Researcher: Which surface of thioredoxin domain-containing protein 17 does this antibody Fv cover, given these sequences?

Target: MAHYEEVNVRGYDEFCQAVSERKGKDIFAYFSGDKDASGKSWCPDCVTAEPIVRGQMSHLPEGSVFIYCQVGERAYWKDSTNAFKKTLKLSGVPTLLRYGTPQKLVEEECFKADLVRMMFTED

Starting design: VH: QVQLQQSGSEMARPGASVKLPCKASGDKFEYYYMHWVKQRHGHGPEWIGNILPYSGRTNYAEKFKNKVTLTVDRSSRTVYMHLSRLTSEDSAVYYCTRFGPRRGRSYWGQGTSLTVSS VL: DILMTQTPLSLPVSLGDQASISCRSSQNFLELFGNNYVEWYLQRPGQSPKLLIYKASKRASGVPDRFSGSGSGTDFTLKISRVEAEDLGIYYCFQLTMFPYTFGGGTKLEIK

The predicted pose of the binder on its target:
């Protein structure tokens, strides 16, 4: 049975800590606008993409890590100097990426289940 | 199985432009990045850039950013590499290729030999 | 850009010899990127490159077990335990961790 670890973090520092603890593993990261008290992200595309991404997680490689990262509040995200944009070169949310490569799915690309699956399996 | 079909030879004059095709066979064309690689005679390969056919989103090495444009025709399952303002430095074999970091799969076209001469 | 430096540039061998080819990166892949996405290719004359090793140490499908890859971080090695005639050609290391993806300069494996 394939096993993966899911890690939930918020903000760039927690993301970096989670990555540093898991060197050598296949790390996939999903970046979403923060959820409010009702559990709904301020990012409508993130709301749409999340169930699609989660629907493909059975295809994650054995021993891999999936990091769910809330990037912060909308105002922080809109600041073009935020750490996610400067260091990870994120251009939008949602973003799904394979950490340690420049391979990304951005915004509406995350709506396509076949692309998400290919990101996880990359044959 | 994936096969990548390229033209064999192309000739052009300095200052002209060319459009090199790479036609993919097999399923799931839209969901795999297509990469392009330049190899001058007697030199090692250089990665040019890639395109995701589903969205048309591209990435380019800085060296090629003002030389190369990648496009896709999804209906014909063909990626095109457009090279502009040709010089003799552009004479090389150009490969299209699909590869990824995880499963050890790498598919290469046979290459297009481009000769730029006056 | 990540520089991939191969040594030697030329490696003359007799058939049956062991061969060892080195590739050094200008960046530590494990520390900076969390993994070693380095590949080795063989290019025979007139042919496209063919994948031998991926993720630094894993053999691609159909590649004989006389090929092995090792290394982590900055230093990567390809070894051939017993060179056969079909192994002659130019070997390239390749990183696919950071754009632009970059190849090493190549090592020509040739008969003495």
């Amino acid at each position: 049975m394939a096993h993966y670890e899911e890690v939930n973090v918020r903000g760039y520092d927690e993301f970096c800590q989670a990555v540093s603890e898991r060197k050598g593993k296949d790390i996939f990261a999903y970046f979403s606008g923060d959820k409010d008290a009702s559990g709904k992200s301020w990012c409508p595309d993130c709301v749409t993409a999340e169930p699609i991404v989660r629907g493909q997680m059975s295809h994650l490689p054995e021993g891999s890590v999936f990091i769910y990262c809330q990037v912060g509040e909308r105002a922080y995200w809109k600041d073009s100097t935020n750490a996610f944009k400067k260091t990870l070169k994120l251009s939008g949310v949602p973003t799904l990426l394979r950490y340690g490569t420049p391979q990304k799915l951005v915004e509406e690309e995350c709506f396509k289940a076949d692309l998400v699956r290919m990101m996880f399996t990359e044959d | 199985q994936v096969q990548l079909q390229q033209s064999g030879s192309e000739m052009a004059r300095p200052g002209a432009s060319v459009k090199l095709p790479c036609k993919a066979s097999g399923d799931k064309f839209e969901y795999y990045y297509m990469h392009w690689v330049k190899q001058r005679h007697g030199h090692g390969p250089e990665w040019i850039g890639n395109i995701l056919p589903y969205s048309g989103r591209t990435n380019y090495a800085e060296k090629f950013k003002n030389k190369v444009t990648l496009t896709v025709d999804r209906s014909s399952r063909t990626v095109y590499m457009h090279l502009s303002r040709l010089t003799s430095e552009d004479s090389a074999v150009y490969y299209c290729t699909r590869f990824g970091p995880r499963r050890g799969r790498s598919y290469w076209g046979q290459g297009t030999s481009l000769t730029v001469s006056s | 850009d990540i520089l991939m430096t191969q040594t030697p540039l030329s490696l003359p061998v007799s058939l049956g010899d062991q061969a060892s080819i080195s590739c050094r990166s200008s960046q530590n892949f494990l520390e900076l990127f969390g993994n070693n996405y380095v590949e080795w290719y063989l290019q025979r004359p007139g042919q496209s490159p063919k994948l031998l090793i991926y993720k630094a140490s894993k053999r691609a499908s159909g590649v004989p077990d006389r090929f092995s890859g090792s290394g982590s971080g900055t230093d990567f090695t390809l070894k051939i335990s017993r060179v056969e005639a079909e192994d002659l050609g130019i070997y390239y290391c390749f990183q696919l961790t950071m754009f632009p993806y970059t190849f090493g300069g190549g090592t020509k494996l040739e008969i003495k």

Modeller: It covers the target's C-terminal helices, neighbouring strands and several loops. VH lies over L115 and M118, with the charged E109, K112 and E122 around them. VL meets the loops at G24 to D26 and G100 to P102. Numbering runs sequentially along each chain, not by an antibody scheme. All structures and changes in binding here come from computation, not measurement. Each round is compared with the reference, the best design up to that point.

Researcher: What does VL G34A, in CDR-L1, do?

Modeller: The predicted effect is neutral, so the starting design remains the reference. Alanine keeps glycine's backbone hydrogen bond to target G24 and adds contact with target K23 and Y99. Elsewhere, VH R102 loses its salt bridge to target D26. A methyl group seems to fit here without any net benefit.

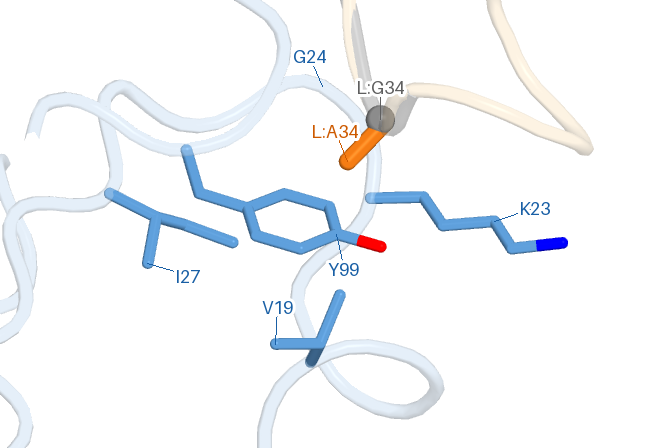
VL G34A near target K23, G24 and Y99, with the old side chain gray, the new one orange and target residues blue. These views use one predicted model apiece and draw its polar contacts as dashes; the description keeps to bonds found in a majority of the models.

Researcher: And VH Y54F/G100D, in CDR-H2 and CDR-H3?

Modeller: The pair ranks worse and is dropped. Phenylalanine still lies against target K112 and L115, as tyrosine does, and also reaches E109. Aspartate, however, puts a negative charge beside target E122 and D123, where glycine only grazes E122. Repulsion is a plausible cause, though the two substitutions are not separated.

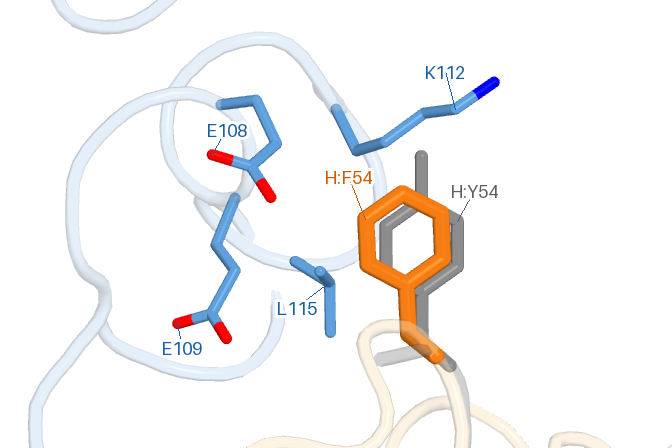
VH Y54F beside target E109, K112 and L115.

Researcher: How does VL Y101S, in CDR-L3, fare?

Modeller: It gives a predicted loss and is not kept. The tyrosine ring rests on target P102, while serine makes no lasting contact. Aromatic rings pack well against proline, and a new backbone hydrogen bond from VL L32 to target Y99 apparently cannot replace that.

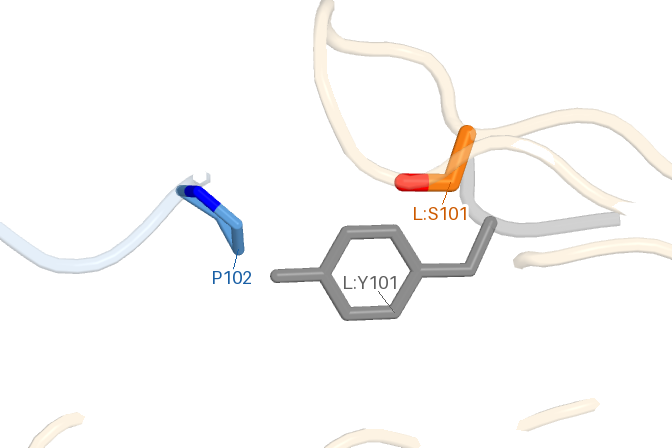
VL Y101S beside target P102.

Researcher: What about VH R103K/VL L96V, one in each CDR3?

Modeller: This ranks better and becomes the reference. Arginine at VH 103 lies against target E122, whereas lysine hydrogen-bonds to the backbone of T121, and contacts D123 with a hydrogen bond from its own backbone. Its neighbour VH R102 gains a bond to the E122 backbone but loses target D26 and P61. VL 96 goes from brushing target T101 and P102 to no steady contact. CDR-H3 may fit the acidic C-terminus better, but neither substitution can be credited alone.

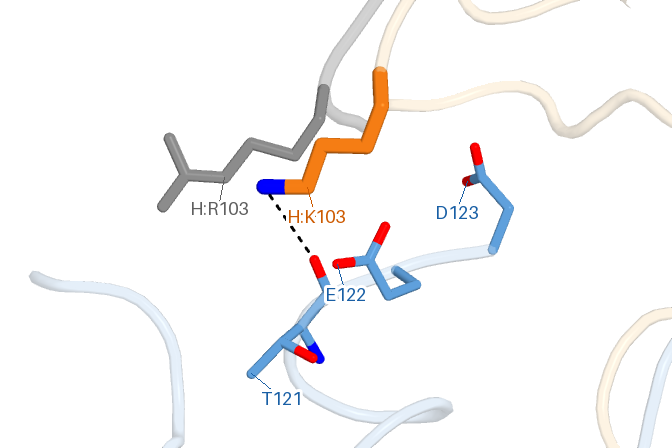
VH R103K beside target T121, E122 and D123.

Researcher: What happens with VH R102K/VL Y101F?

Modeller: The predicted effect is negative, and the reference stands. VH R102 hydrogen-bonds to the backbones of target M119, F120 and E122, and through its own backbone to D123. Lysine keeps only the F120 bond, yet still holds a positive charge near target R98. VL F101 stays on target P102 but lacks the hydroxyl that tyrosine now offers to Q103. Either loss could contribute.

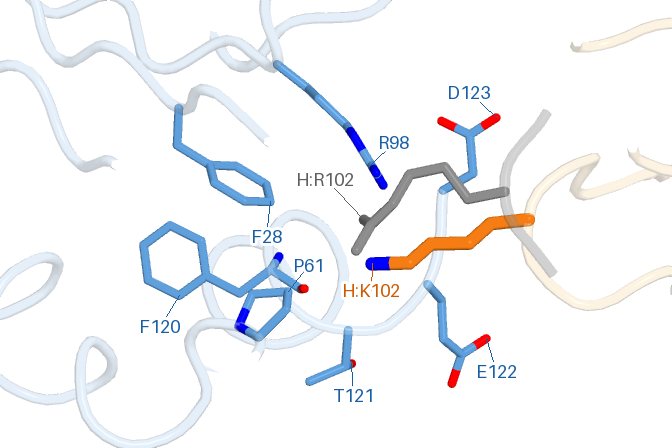
VH R102K among target R98, F120, E122 and D123.

Researcher: And VH S55A/VL Y37N, in CDR-H2 and CDR-L1?

Modeller: That brings a large predicted loss, so both are discarded. VH S55 hydrogen-bonds to target E109 and packs against it, while alanine hardly reaches it. VL Y37 lies on target T101, and the shorter asparagine holds no steady contact. Two separate parts of the interface lose support together, which may explain the size of the drop.

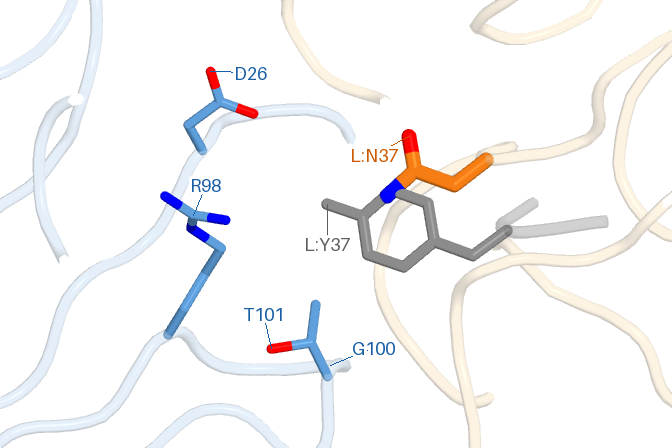
VL Y37N near target D26, G100 and T101.

Researcher: What does VH R102I do?

Modeller: It is a predicted gain, and this design takes over as the reference. Isoleucine gives up arginine's side-chain hydrogen bonds, but no positive charge now sits here against target R98. It packs on target D26, F28 and E122, and its backbone bonds to E122. Nearby, VH Y32 picks up target D123 and VH Y33 picks up M118. I infer that this partly hydrophobic site beside an arginine suits a nonpolar side chain better than a cation.

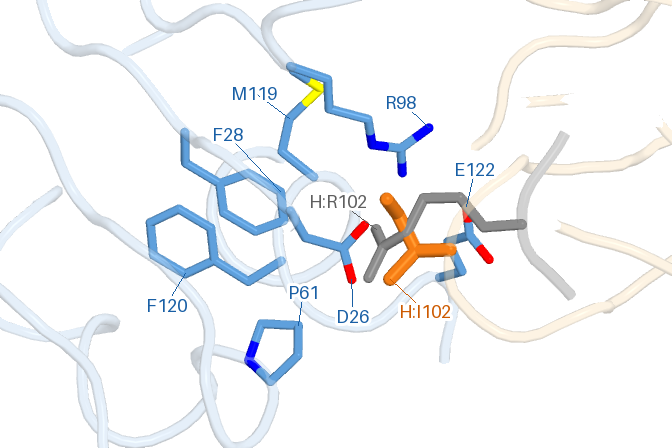
VH R102I among target D26, F28, R98 and E122.

Researcher: How about VL V96R?

Modeller: It ranks worse, so valine stays. Valine just skims target T101 and P102. Arginine extends that faint contact to G100 and E122 but forms no salt bridge. The contacts do not explain the loss well, although a large charged group without a partner could be costly to accommodate.

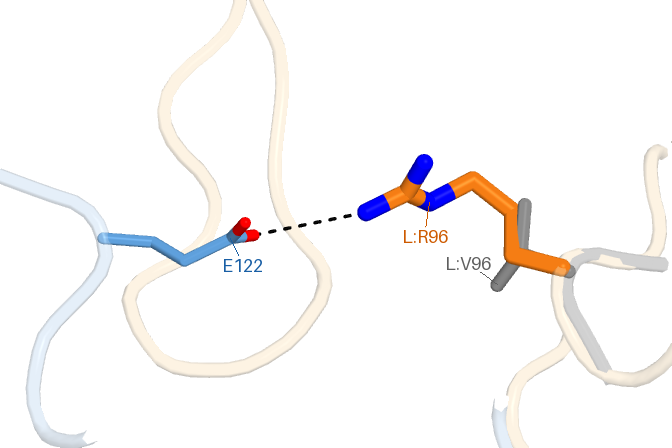
VL V96R near target E122.

Researcher: And VL G34D?

Modeller: The predicted effect is negative, and glycine is retained. Aspartate touches target K23 but loses the backbone hydrogen bond to G24. In CDR-H3, VH P101 also comes off target R98, and VH I102 off F28. Since alanine keeps the G24 bond and ranks level, the loop may need a small residue that preserves this backbone pairing.

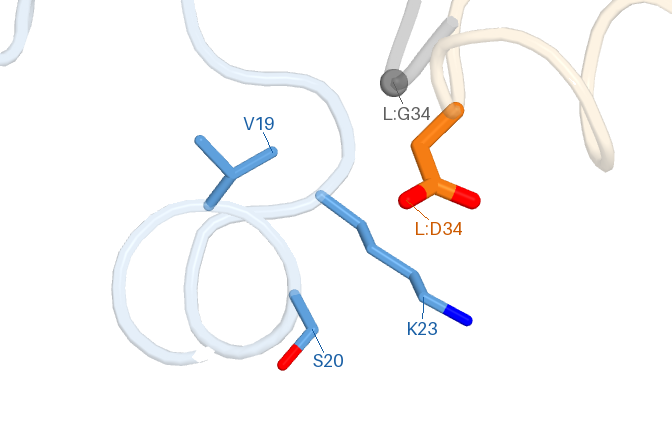
VL G34D near target V19, S20 and K23.

Researcher: What comes of VH Y33F, in CDR-H1?

Modeller: It ranks better and is carried forward as the reference. Both rings pack on target Q103 and M118, and the only contact that changes is the loss of tyrosine's hydrogen bond to the K104 backbone. The contacts alone do not account for a gain. Perhaps that bond fails to repay the cost of stripping water from a hydroxyl in a partly nonpolar setting.

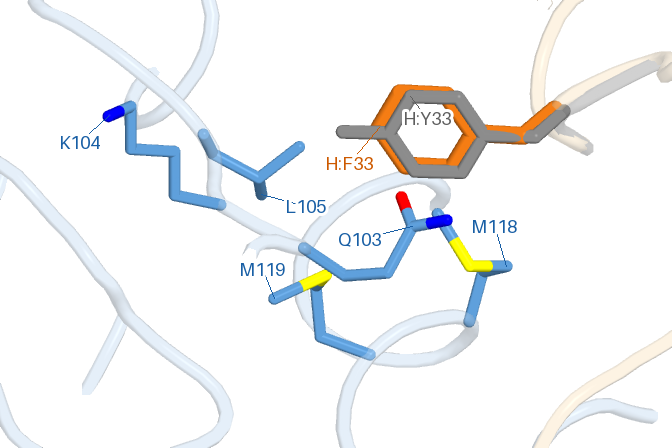
VH Y33F beside target Q103, K104 and M118.

Researcher: What does VL Y101F do by itself?

Modeller: There is no appreciable predicted change, and tyrosine stays. Phenylalanine keeps the packing on target P102 and loses the hydrogen bond to Q103. Set beside the serine result, this suggests the ring is what matters. It also points to VH R102K as the likelier culprit in the earlier pair, though the reference has changed since.

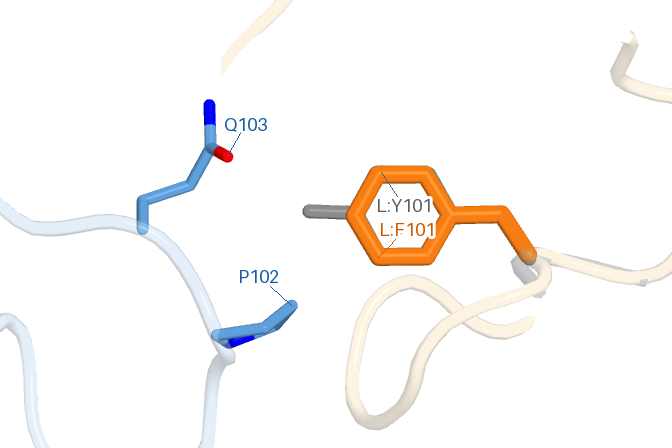
VL Y101F beside target P102 and Q103.

Researcher: And VH Y54E/VL F99Y?

Modeller: The pair ranks about level and is not adopted. Glutamate keeps tyrosine's contacts with target K112 and L115 and adds a salt bridge to K112, while VH Y31 loses touch with that lysine. Either ring at VL 99 rests on target P102. The salt bridge may simply trade one way of engaging K112 for another.

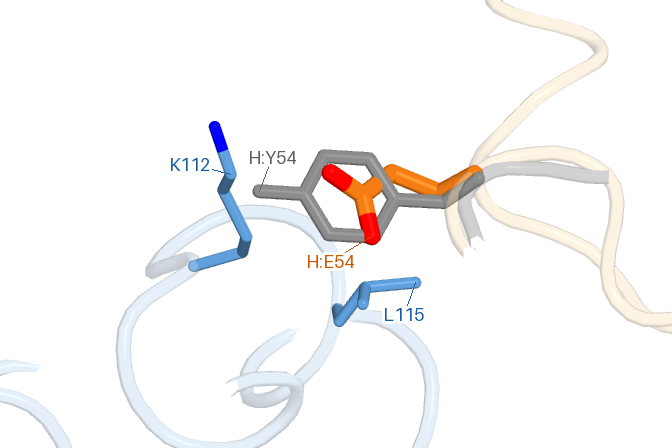
VH Y54E beside target K112 and L115.

Researcher: How does VH I102L compare?

Modeller: The predicted effect is negligible, so isoleucine remains. Leucine preserves the packing on target D26, F28 and E122 and the backbone bond to E122, exchanging contact with P61 for R98. Nonpolar character at this size seems to count for more than where the side chain branches.

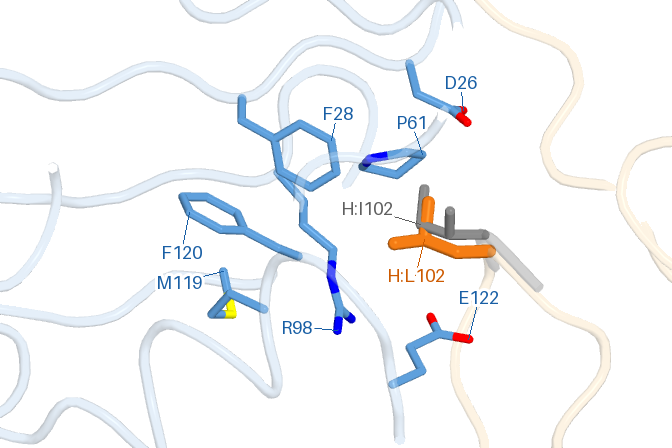
VH I102L among target D26, F28, P61, R98 and E122.

Researcher: What about VH K103Y/VL Y37F?

Modeller: It gives neither a predicted gain nor a loss, and the reference is unchanged. Tyrosine at VH 103 gives up lysine's salt bridge to target D123, keeps T121 and the backbone bond to E122, and adds P61. VL F37 loses the hydrogen bond to target D26 but still covers G100 and T101. Packing may compensate for the polar losses, although opposing effects could be hidden in the pair.

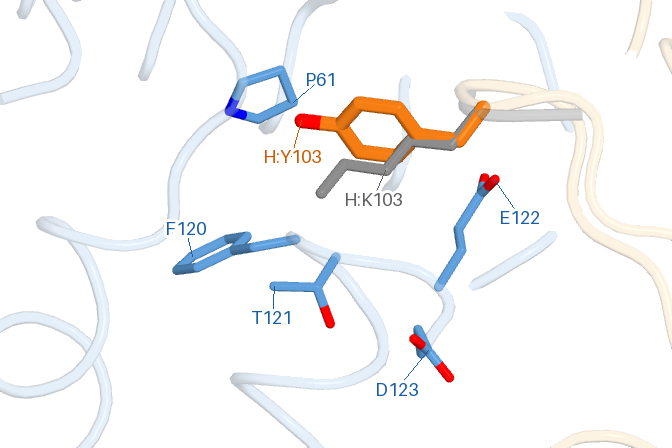
VH K103Y near target P61, T121, E122 and D123.

Researcher: And VL L30I, in CDR-L1?

Modeller: It ranks much the same, and leucine is kept. Isoleucine makes lighter contact with target K23, and VL E31 loses its salt bridge to that lysine, while VL F33 gains packing on target Y99 and G100. The loop appears to redistribute its contacts at little cost.

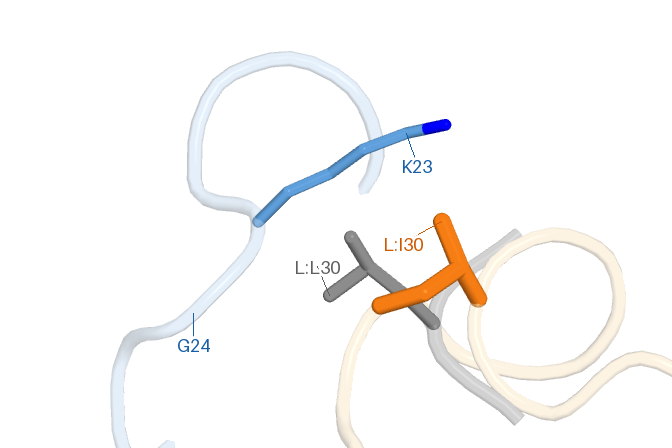
VL L30I near target K23 and G24.

Researcher: What does VH R105M/VL M98W, in the two CDR3 loops, do?

Modeller: The result is a predicted loss, and neither is kept. Methionine at VH 105 still packs on target E122 but cannot form arginine's salt bridge to D123. Tryptophan at VL 98 only grazes target P102, as methionine does. The missing charge pair is a plausible cause, but the added bulk could also matter.

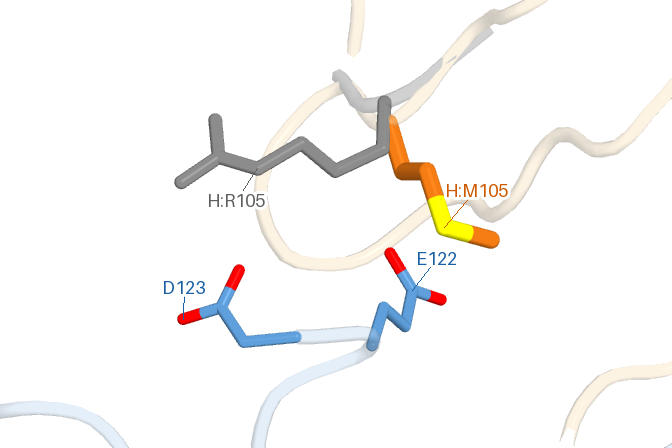
VH R105M beside target E122 and D123.

Researcher: Which design is best overall?

Modeller: The one carrying VH Y33F/R102I/R103K and VL L96V. It ranks far better than the start, with a confidently predicted interface, though whether it really binds is unknown.

Its sequence is: VH: QVQLQQSGSEMARPGASVKLPCKASGDKFEYYFMHWVKQRHGHGPEWIGNILPYSGRTNYAEKFKNKVTLTVDRSSRTVYMHLSRLTSEDSAVYYCTRFGPIKGRSYWGQGTSLTVSS VL: DILMTQTPLSLPVSLGDQASISCRSSQNFLELFGNNYVEWYLQRPGQSPKLLIYKASKRASGVPDRFSGSGSGTDFTLKISRVEAEDLGIYYCFQVTMFPYTFGGGTKLEIK

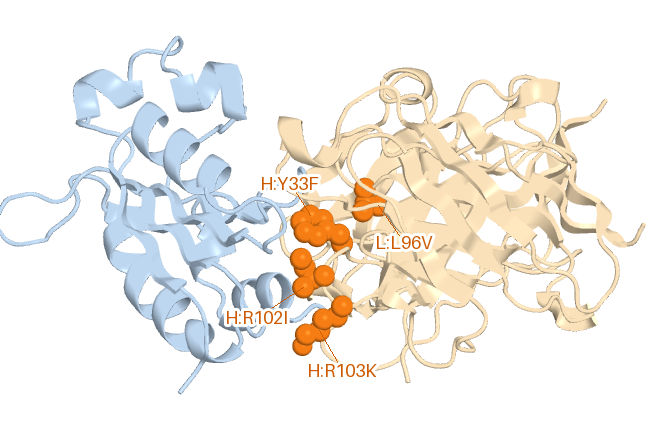
The whole final complex, with the target pale blue, the binder pale orange and side chains that differ from the start as orange spheres.

Researcher: What does this target want from a binder?

Modeller: The predictions favor isoleucine or leucine at VH 102, against target F28, and phenylalanine over tyrosine at VH 33, against M118. They favor an aromatic ring at VL 101 on target P102, and glycine or alanine at VL 34 to pair with the G24 backbone.

With less certainty, because the evidence comes from paired substitutions, they favor a ring at VL 37 over target T101, serine at VH 55 for E109, and positive charge toward the acidic C-terminus from VH R105 and K103, although tyrosine at VH 103 also appears tolerated.

They argue against a cation at VH 102 beside target R98, aspartate at VL 34, arginine at VL 96 and serine at VL 101, and probably against an acid at VH 100 near target E122 and D123.